The target is the bacterial glycine cleavage system H protein.

Target sequence: MAVPNELKYSKEHEWVKVEGNVATIGITEYAQSELGDIVFVELPETDDEINEGDTFGSVESVKTVSELYAPISGKVVEVNEELEDSPEFVNESPYEKAWMVKVEISDESQLEALLTAEKYSEMIGE

Starting nanobody, numbered sequentially along the chain: QVQLVESGGGLVQPGRSLRLSCAASGYKKRIGRMAWYRQAPGKQRELVASITRRGRTLYADSVKGRFTISRDNGKNTVYLQMNSLKPEDTAVYYCNVGLRKYWGQGTQVTVSS

Predicted complex (target, then binder):
Amino acid sequence: MAVPNELKYSKEHEWVKVEGNVATIGITEYAQSELGDIVFVELPETDDEINEGDTFGSVESVKTVSELYAPISGKVVEVNEELEDSPEFVNESPYEKAWMVKVEISDESQLEALLTAEKYSEMIGE
Amino acid sequence: QVQLVESGGGLVQPGRSLRLSCAASGYKKRIGRMAWYRQAPGKQRELVASITRRGRTLYADSVKGRFTISRDNGKNTVYLQMNSLKPEDTAVYYCNVGLRKYWGQGTQVTVSS
Repeated sequence: MAVPNELKYSKEHEWVKVEGNVATIGITEYAQSELGDIVFVELPETDDEINEGDTFGSVESVKTVSELYAPISGKVVEVNEELEDSPEFVNESPYEKAWMVKVEISDESQLEALLTAEKYSEMIGE
Repeated sequence: QVQLVESGGGLVQPGRSLRLSCAASGYKKRIGRMAWYRQAPGKQRELVASITRRGRTLYADSVKGRFTISRDNGKNTVYLQMNSLKPEDTAVYYCNVGLRKYWGQGTQVTVSS
């Protein structure tokens, strides 16, 4: 079960990649494996504000619907439109093809509360 | 520009039925969860029912067994069949899409003898 070392993680199974003042967000390989086949992804629009701890979207699998929780606060600057037609990328390529949103970070102090890959791996029993 | 047009409200006697509909237009991507909320005078807006794009439903306890939510993805339209109406169902009913972002103007439902 891959947990890339360069990413940060939330307790709700979102990953965060920080490049400058922009965070790219998606869900982990662990999360997609627990959900099963993803059939729909609902994401915010560009220019929406998201707030740490609040929902920012949802994924629907053949088994269930799961909320997506914002790991940090910010303004959505990019949305992965490919996930509308290809939700299976969440299963196939959670860290590459299935990034979900890019967010201009509004409170960089929130990054300190995110888990390292090591801590996240411990949390999911790896 | 996103527009939600509700219809089907009205004044009815207890025990009767109404069917609400809401057509969404101007939404540039596929619509995910669609929902009906209601707000009675002096109360906060509350969820009545929601339905995911794949048809999974959720109902408030007060309406389970009496109300049925459904949707037509080809028309971007959500419906609420309201059977066995009670005076407590009196409220303005609102359609919602877009992760709680877009709302209709509401349709009045009044259940009164």

All structures here are modeled, so every effect on binding is a prediction rather than a measurement.

Binder Arg30, in CDR1, rests against target Phe40 and forms salt bridges with Glu84 and Asp85. What does Arg30Leu do?

Prediction: It is predicted to impair binding severely, and the starting design remains the current lead. No reliable bound arrangement emerges, perhaps because leucine cannot pair with the acidic patch.

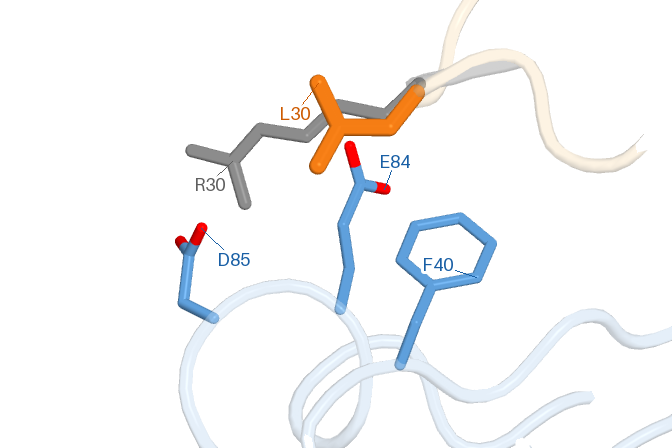
Arg30Leu is overlaid on the earlier design's pose, with the old side chain gray, the new one orange, and target Phe40, Glu84 and Asp85 blue. Throughout, dashed lines are the polar contacts of just the one model drawn; the text follows the consensus of the predictions, so the two can differ.

Binder Lys29 (CDR1) hydrogen-bonds to the backbone of target Leu43 and Pro44. Binder Arg56 (CDR2) bonds to the backbone of target Val62 and touches Thr64 and Val65. How does Lys29Arg/Arg56Ile fare?

Prediction: This far better predicted binder becomes the current lead. Arg29 keeps the backbone bonds, adds a salt bridge to target Glu81 and touches Glu84. Ile56 gives up its predecessor's hydrogen bond but stays against target Thr64 and Val65. Either mutation, or both, could be responsible.

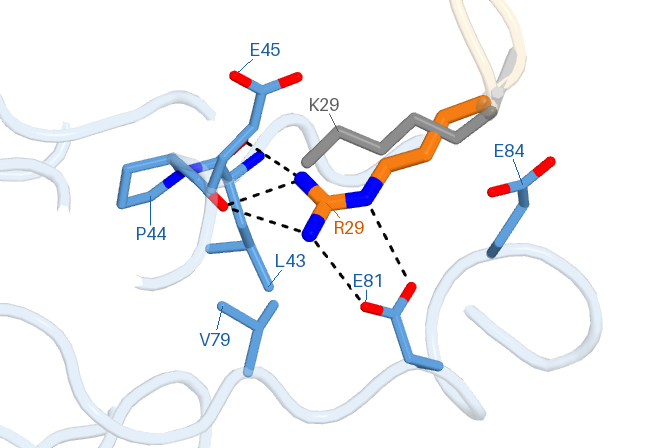
Lys29Arg is shown with target Leu43, Pro44, Glu81 and Glu84.

In CDR1, binder Ile31 only grazes target Phe40. Does Ile31Val matter?

Prediction: The predicted effect is negative. Valine grazes the same ring, so the contacts do not explain the loss.

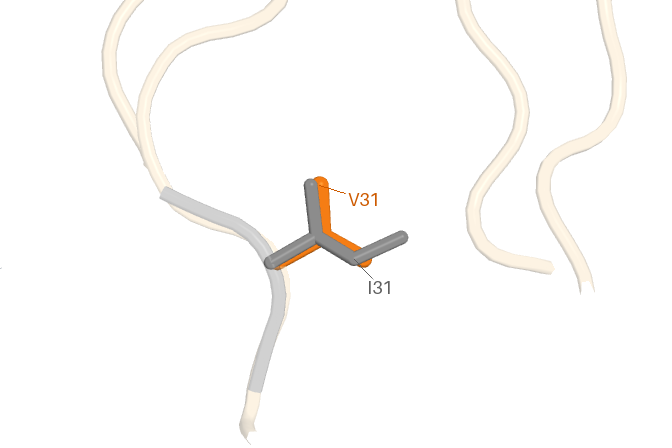
Ile31Val appears with no target residue close enough to draw.

Binder Arg54, in CDR2, lies against target Glu60 and hydrogen-bonds to it through its own backbone. What follows from Arg54Gly?

Prediction: The mutation is predicted to improve binding and joins the current lead. The backbone bond survives without the side chain, and glycine's flexibility may help the loop settle.

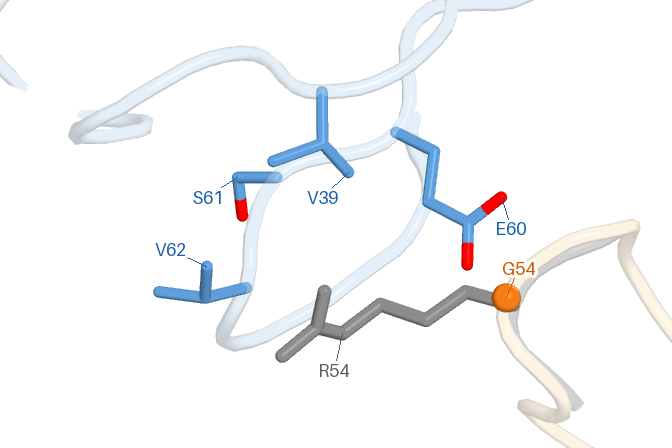
Arg54Gly is shown with target Val39, Glu60, Ser61 and Val62.

Next door, binder Arg53 leans on target Phe40. What about Arg53Tyr?

Prediction: The predicted effect is positive, and Tyr53 is carried forward. It meets the same phenylalanine, which probably suits an aromatic partner better than a flexible, charged one.

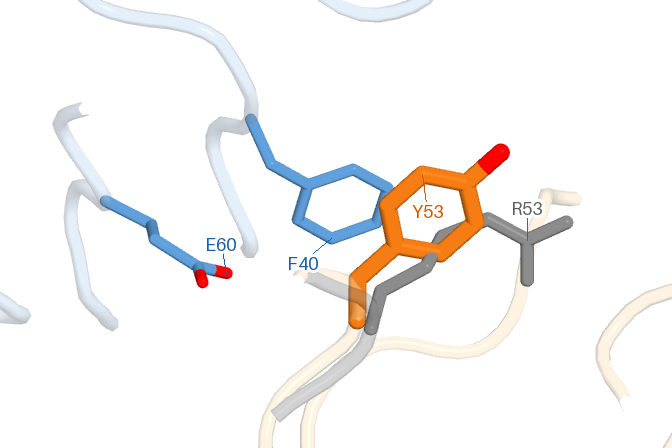
Arg53Tyr appears beside target Phe40 and Glu60.

Binder Arg33, in CDR1, bonds through its backbone to target Glu42 and forms a salt bridge with Glu67. How does Arg33Asn compare?

Prediction: It is a poorer predicted binder than the current lead. The backbone bond remains, but short, neutral asparagine loses the salt bridge, the likely cost.

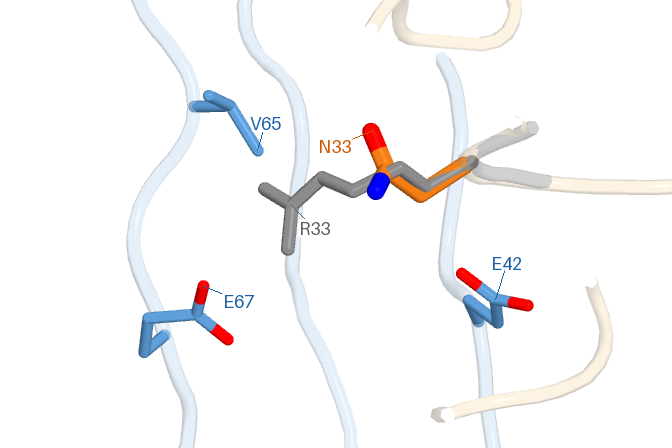
Arg33Asn is shown with target Glu42, Val65 and Glu67.

In CDR3, binder Tyr102 lies against target Glu45 and hydrogen-bonds to it. What happens with Tyr102Arg?

Prediction: The predicted effect is strongly negative. Despite its complementary charge, arginine finds no lasting contact. Binder Gly32 replaces Arg33 in bonding to target Glu42, and salt bridges from binder Arg33 to target Glu67 and binder Lys101 to target Glu45 disappear. The tyrosine may help position the wider interface.

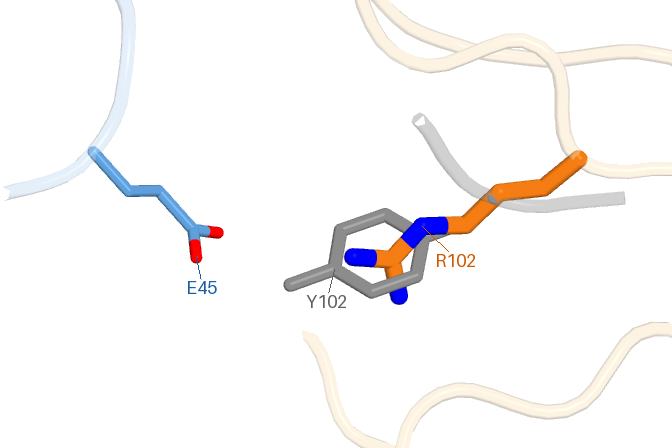
Tyr102Arg appears beside target Glu45.

Binder Gly55 (CDR2) and Gly98 (CDR3) just brush target Glu60 and Glu42, respectively. What does Gly55Pro/Gly98His do?

Prediction: The pair is predicted to impair binding greatly. Pro55 still makes little contact, while His98 reaches target Pro44 and binder Leu99 leaves target Leu43. Either replacement could distort its loop, and this design cannot separate them.

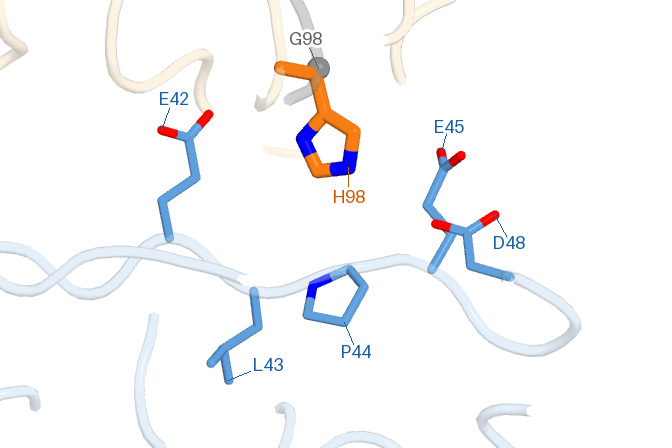
Gly98His is shown with target Glu42, Leu43, Pro44 and Glu45.

Binder Arg30 pairs with target Glu84 and Asp85, and binder Arg33 with target Glu67. How does Arg30His/Arg33Tyr fare?

Prediction: It is a far poorer predicted binder. His30 still touches target Phe40 and hydrogen-bonds to Glu84, and Tyr33 keeps the backbone bond to target Glu42. The salt bridges vanish at both positions, suggesting that packing and hydrogen bonds cannot replace charge here.

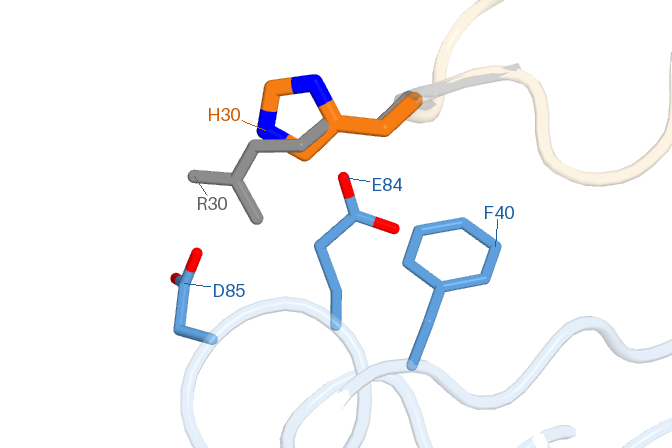
Arg30His appears with target Phe40, Glu84 and Asp85.

Binder Tyr53 sits against target Phe40. What is the effect of Tyr53Lys?

Prediction: This mutation is predicted to impair binding. Lysine keeps the contact but, like the original arginine, probably offers a less suitable surface than a ring.

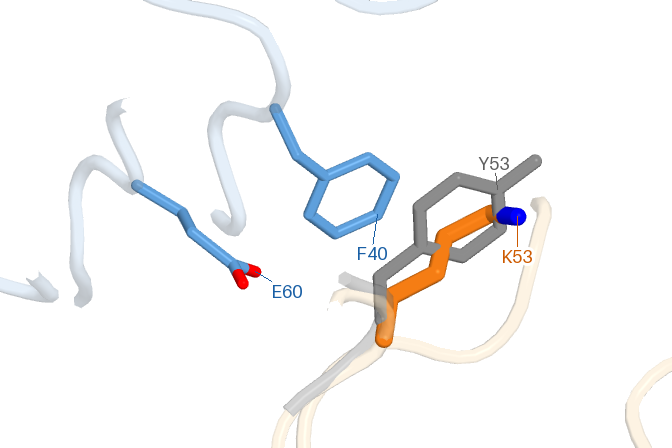
Tyr53Lys is shown beside target Phe40 and Glu60.

Binder Gly32 (CDR1) skims target Phe40 and Glu42, while binder Lys101 (CDR3) forms salt bridges with target Glu45 and Asp48. What comes of Gly32Leu/Lys101Tyr?

Prediction: The predicted effect is large and negative, and the binder cannot be placed with confidence. Crowding at position 32, lost charge at 101, or both might be responsible.

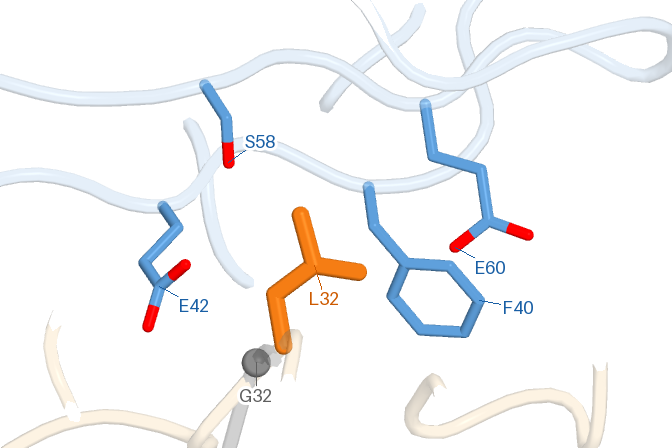
Gly32Leu appears with target Phe40, Glu42, Ser58 and Glu60.

What if Tyr53Trp enlarges the binder's ring against target Phe40?

Prediction: Predicted binding is essentially unchanged, and the current lead keeps tyrosine. Tryptophan makes the same contact, suggesting that aromatic character matters more than ring size.

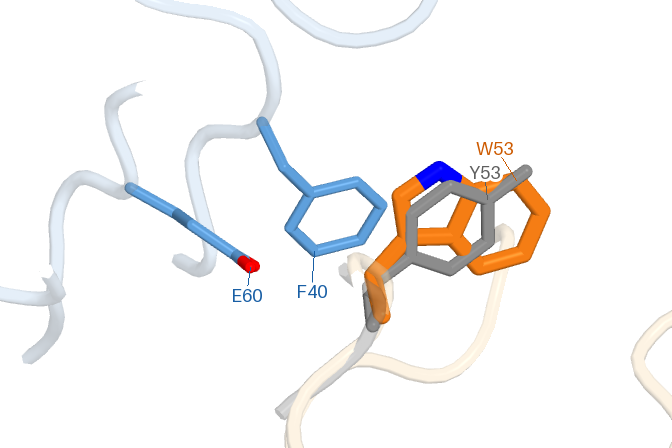
Tyr53Trp is shown beside target Phe40 and Glu60.

Binder Ile31 has only a glancing contact with target Phe40. What does Ile31Gly do?

Prediction: It is predicted to impair binding severely. Gly31 makes no stable contact, and CDR1 rearranges: binder Tyr27 and Lys28 gain hydrogen bonds, while Arg29 loses its links to target Leu43, Pro44 and Glu81. Together with the milder loss for valine, this suggests that isoleucine's bulk supports the loop's shape.

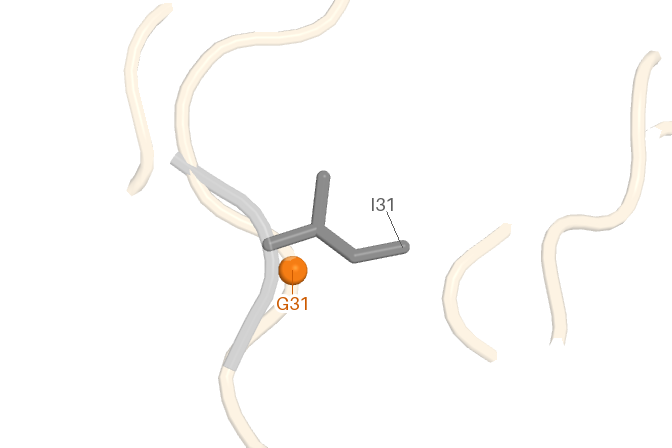
Ile31Gly appears with no target residue near enough to include.

Binder Ile56 nestles against target Glu60 and Thr64. How does the reversal Ile56Arg compare?

Prediction: It gives a poorer predicted binder, even though arginine gains a salt bridge to target Glu60 and bonds to the backbone of Val62 and Lys63. Those gains may not repay the cost of immobilizing arginine and stripping away its water. Isoleucine thus appears to contribute in its own right.

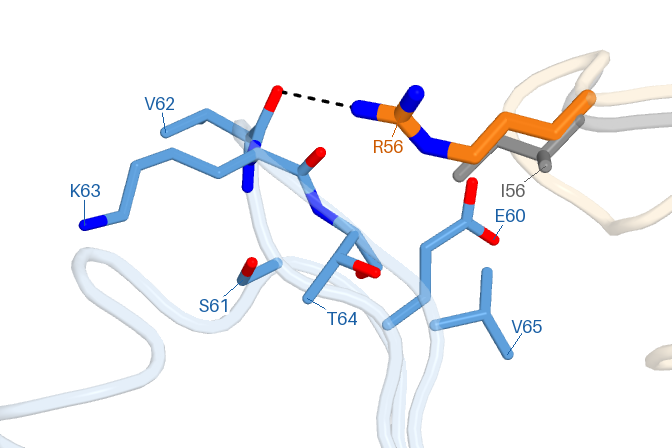
Ile56Arg is shown with target Glu60, Val62, Lys63 and Thr64.

Binder Arg30 spans target Phe40, Glu84 and Asp85. What happens with Arg30Gly?

Prediction: The predicted effect is strongly negative. Gly30 retains only the bond from its backbone to target Glu84. As with leucine and histidine, the loss of a long, positively charged side chain is the likely cause.

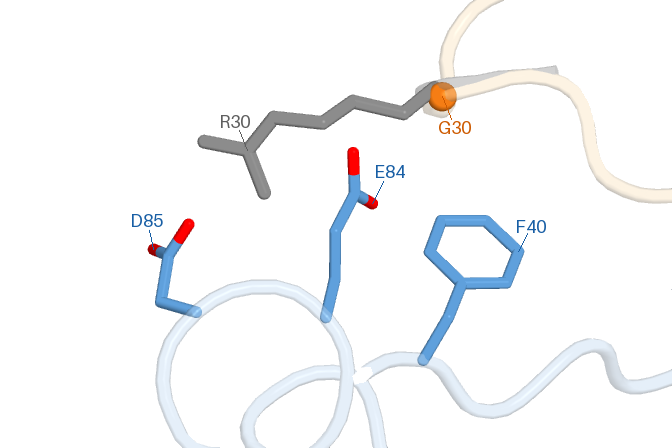
Arg30Gly appears with target Phe40, Glu84 and Asp85.

Binder Gly98 scarcely meets target Glu42. How does Gly98Arg fare?

Prediction: This design is a much poorer predicted binder. Arginine hardly engages that glutamate, binder Leu99 shifts from target Glu42 to Phe56, and binder Arg29 and Arg30 each lose a polar link. The added bulk may push the interface out of register.

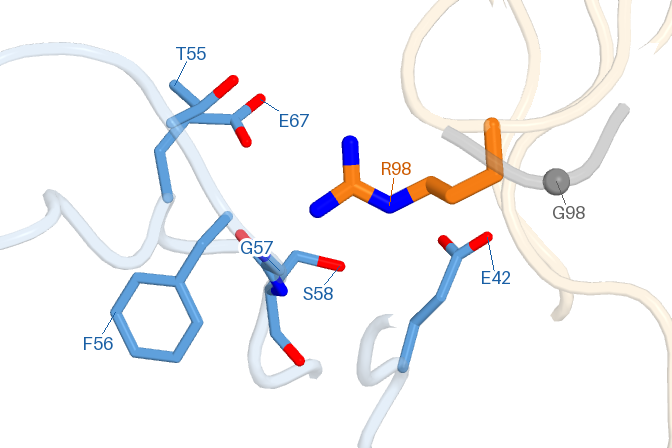
Gly98Arg is shown with target Glu42, Phe56, Gly57 and Glu67.

In CDR2, binder Thr52 hydrogen-bonds to target Glu60 and touches Val65, while binder Tyr53 meets target Phe40. What does Thr52Gln/Tyr53Thr do?

Prediction: Together they are predicted to impair binding. The hydrogen bonding to target Glu60 passes from position 52 to Thr53, which still touches target Phe40, and binder Arg33 loses its salt bridge. The missing ring, the longer glutamine, or both could be the cause.

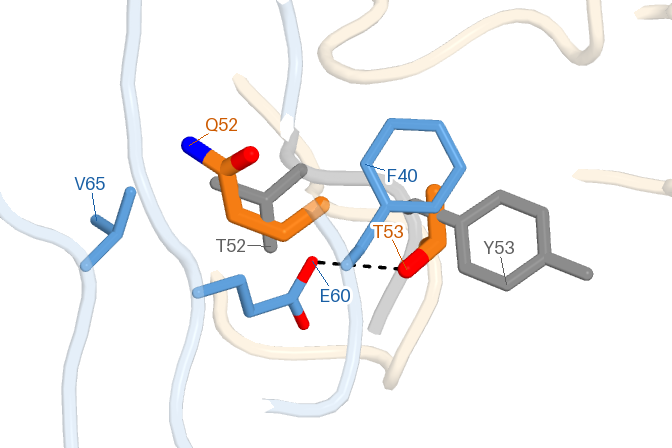
Thr52Gln/Tyr53Thr appears with target Phe40, Glu60 and Val65.

What if Gly98Asp places an acid where the binder's glycine brushes target Glu42?

Prediction: The predicted effect is sharply negative. Asp98 sits near the like charges of target Glu42 and Glu45, and binder Leu99 leaves target Leu43 and Pro44. Repulsion probably contributes, but arginine also fares badly, so the position may need glycine's small size or flexibility.

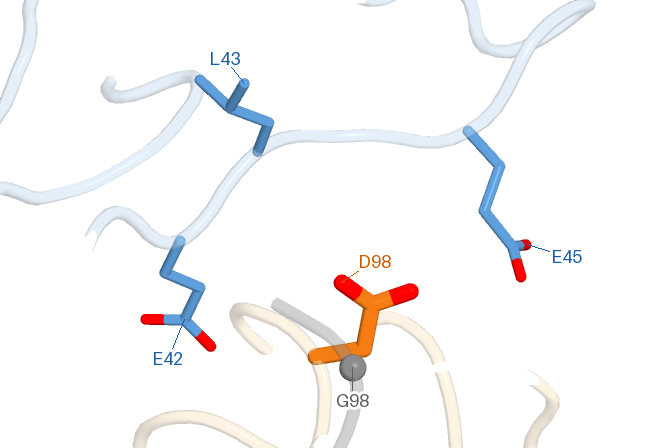
Gly98Asp is shown with target Glu42, Leu43 and Glu45.

The best design overall is Lys29Arg/Arg53Tyr/Arg54Gly/Arg56Ile, a far better predicted binder than the start, with a confidently modeled interface.

Final sequence: QVQLVESGGGLVQPGRSLRLSCAASGYKRRIGRMAWYRQAPGKQRELVASITYGGITLYADSVKGRFTISRDNGKNTVYLQMNSLKPEDTAVYYCNVGLRKYWGQGTQVTVSS

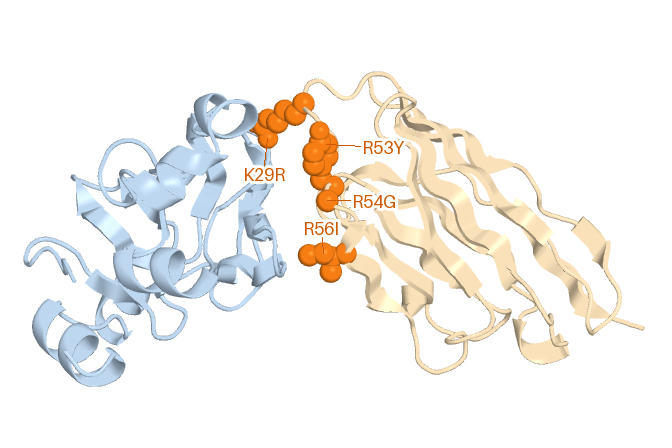
The final complex has the target in pale blue, the binder in pale orange, and side chains that differ from the start as orange spheres.

Against this acidic target, the predictions favor precisely placed positive charge. Binder Arg30 pairs with target Glu84 and Asp85, and binder Arg33 with target Glu67. Binder Arg29 reaches target Glu81, and binder Lys101 reaches target Glu45 and Asp48, although neither position is tested alone. Also in CDR3, Tyr102 holds target Glu45, while Leu99 covers target Glu42 through Pro44.

In CDR2, the predictions prefer uncharged residues to arginine: an aromatic ring at 53 against target Phe40, glycine at 54 and isoleucine at 56, alongside Thr52 bonded to target Glu60. They also favor keeping binder Ile31 and Gly98, which seem to matter for shape despite minimal contact. They argue against removing the CDR1 salt bridges, shrinking Ile31, adding a side chain at 98, or introducing positive charge merely because a target acid lies nearby.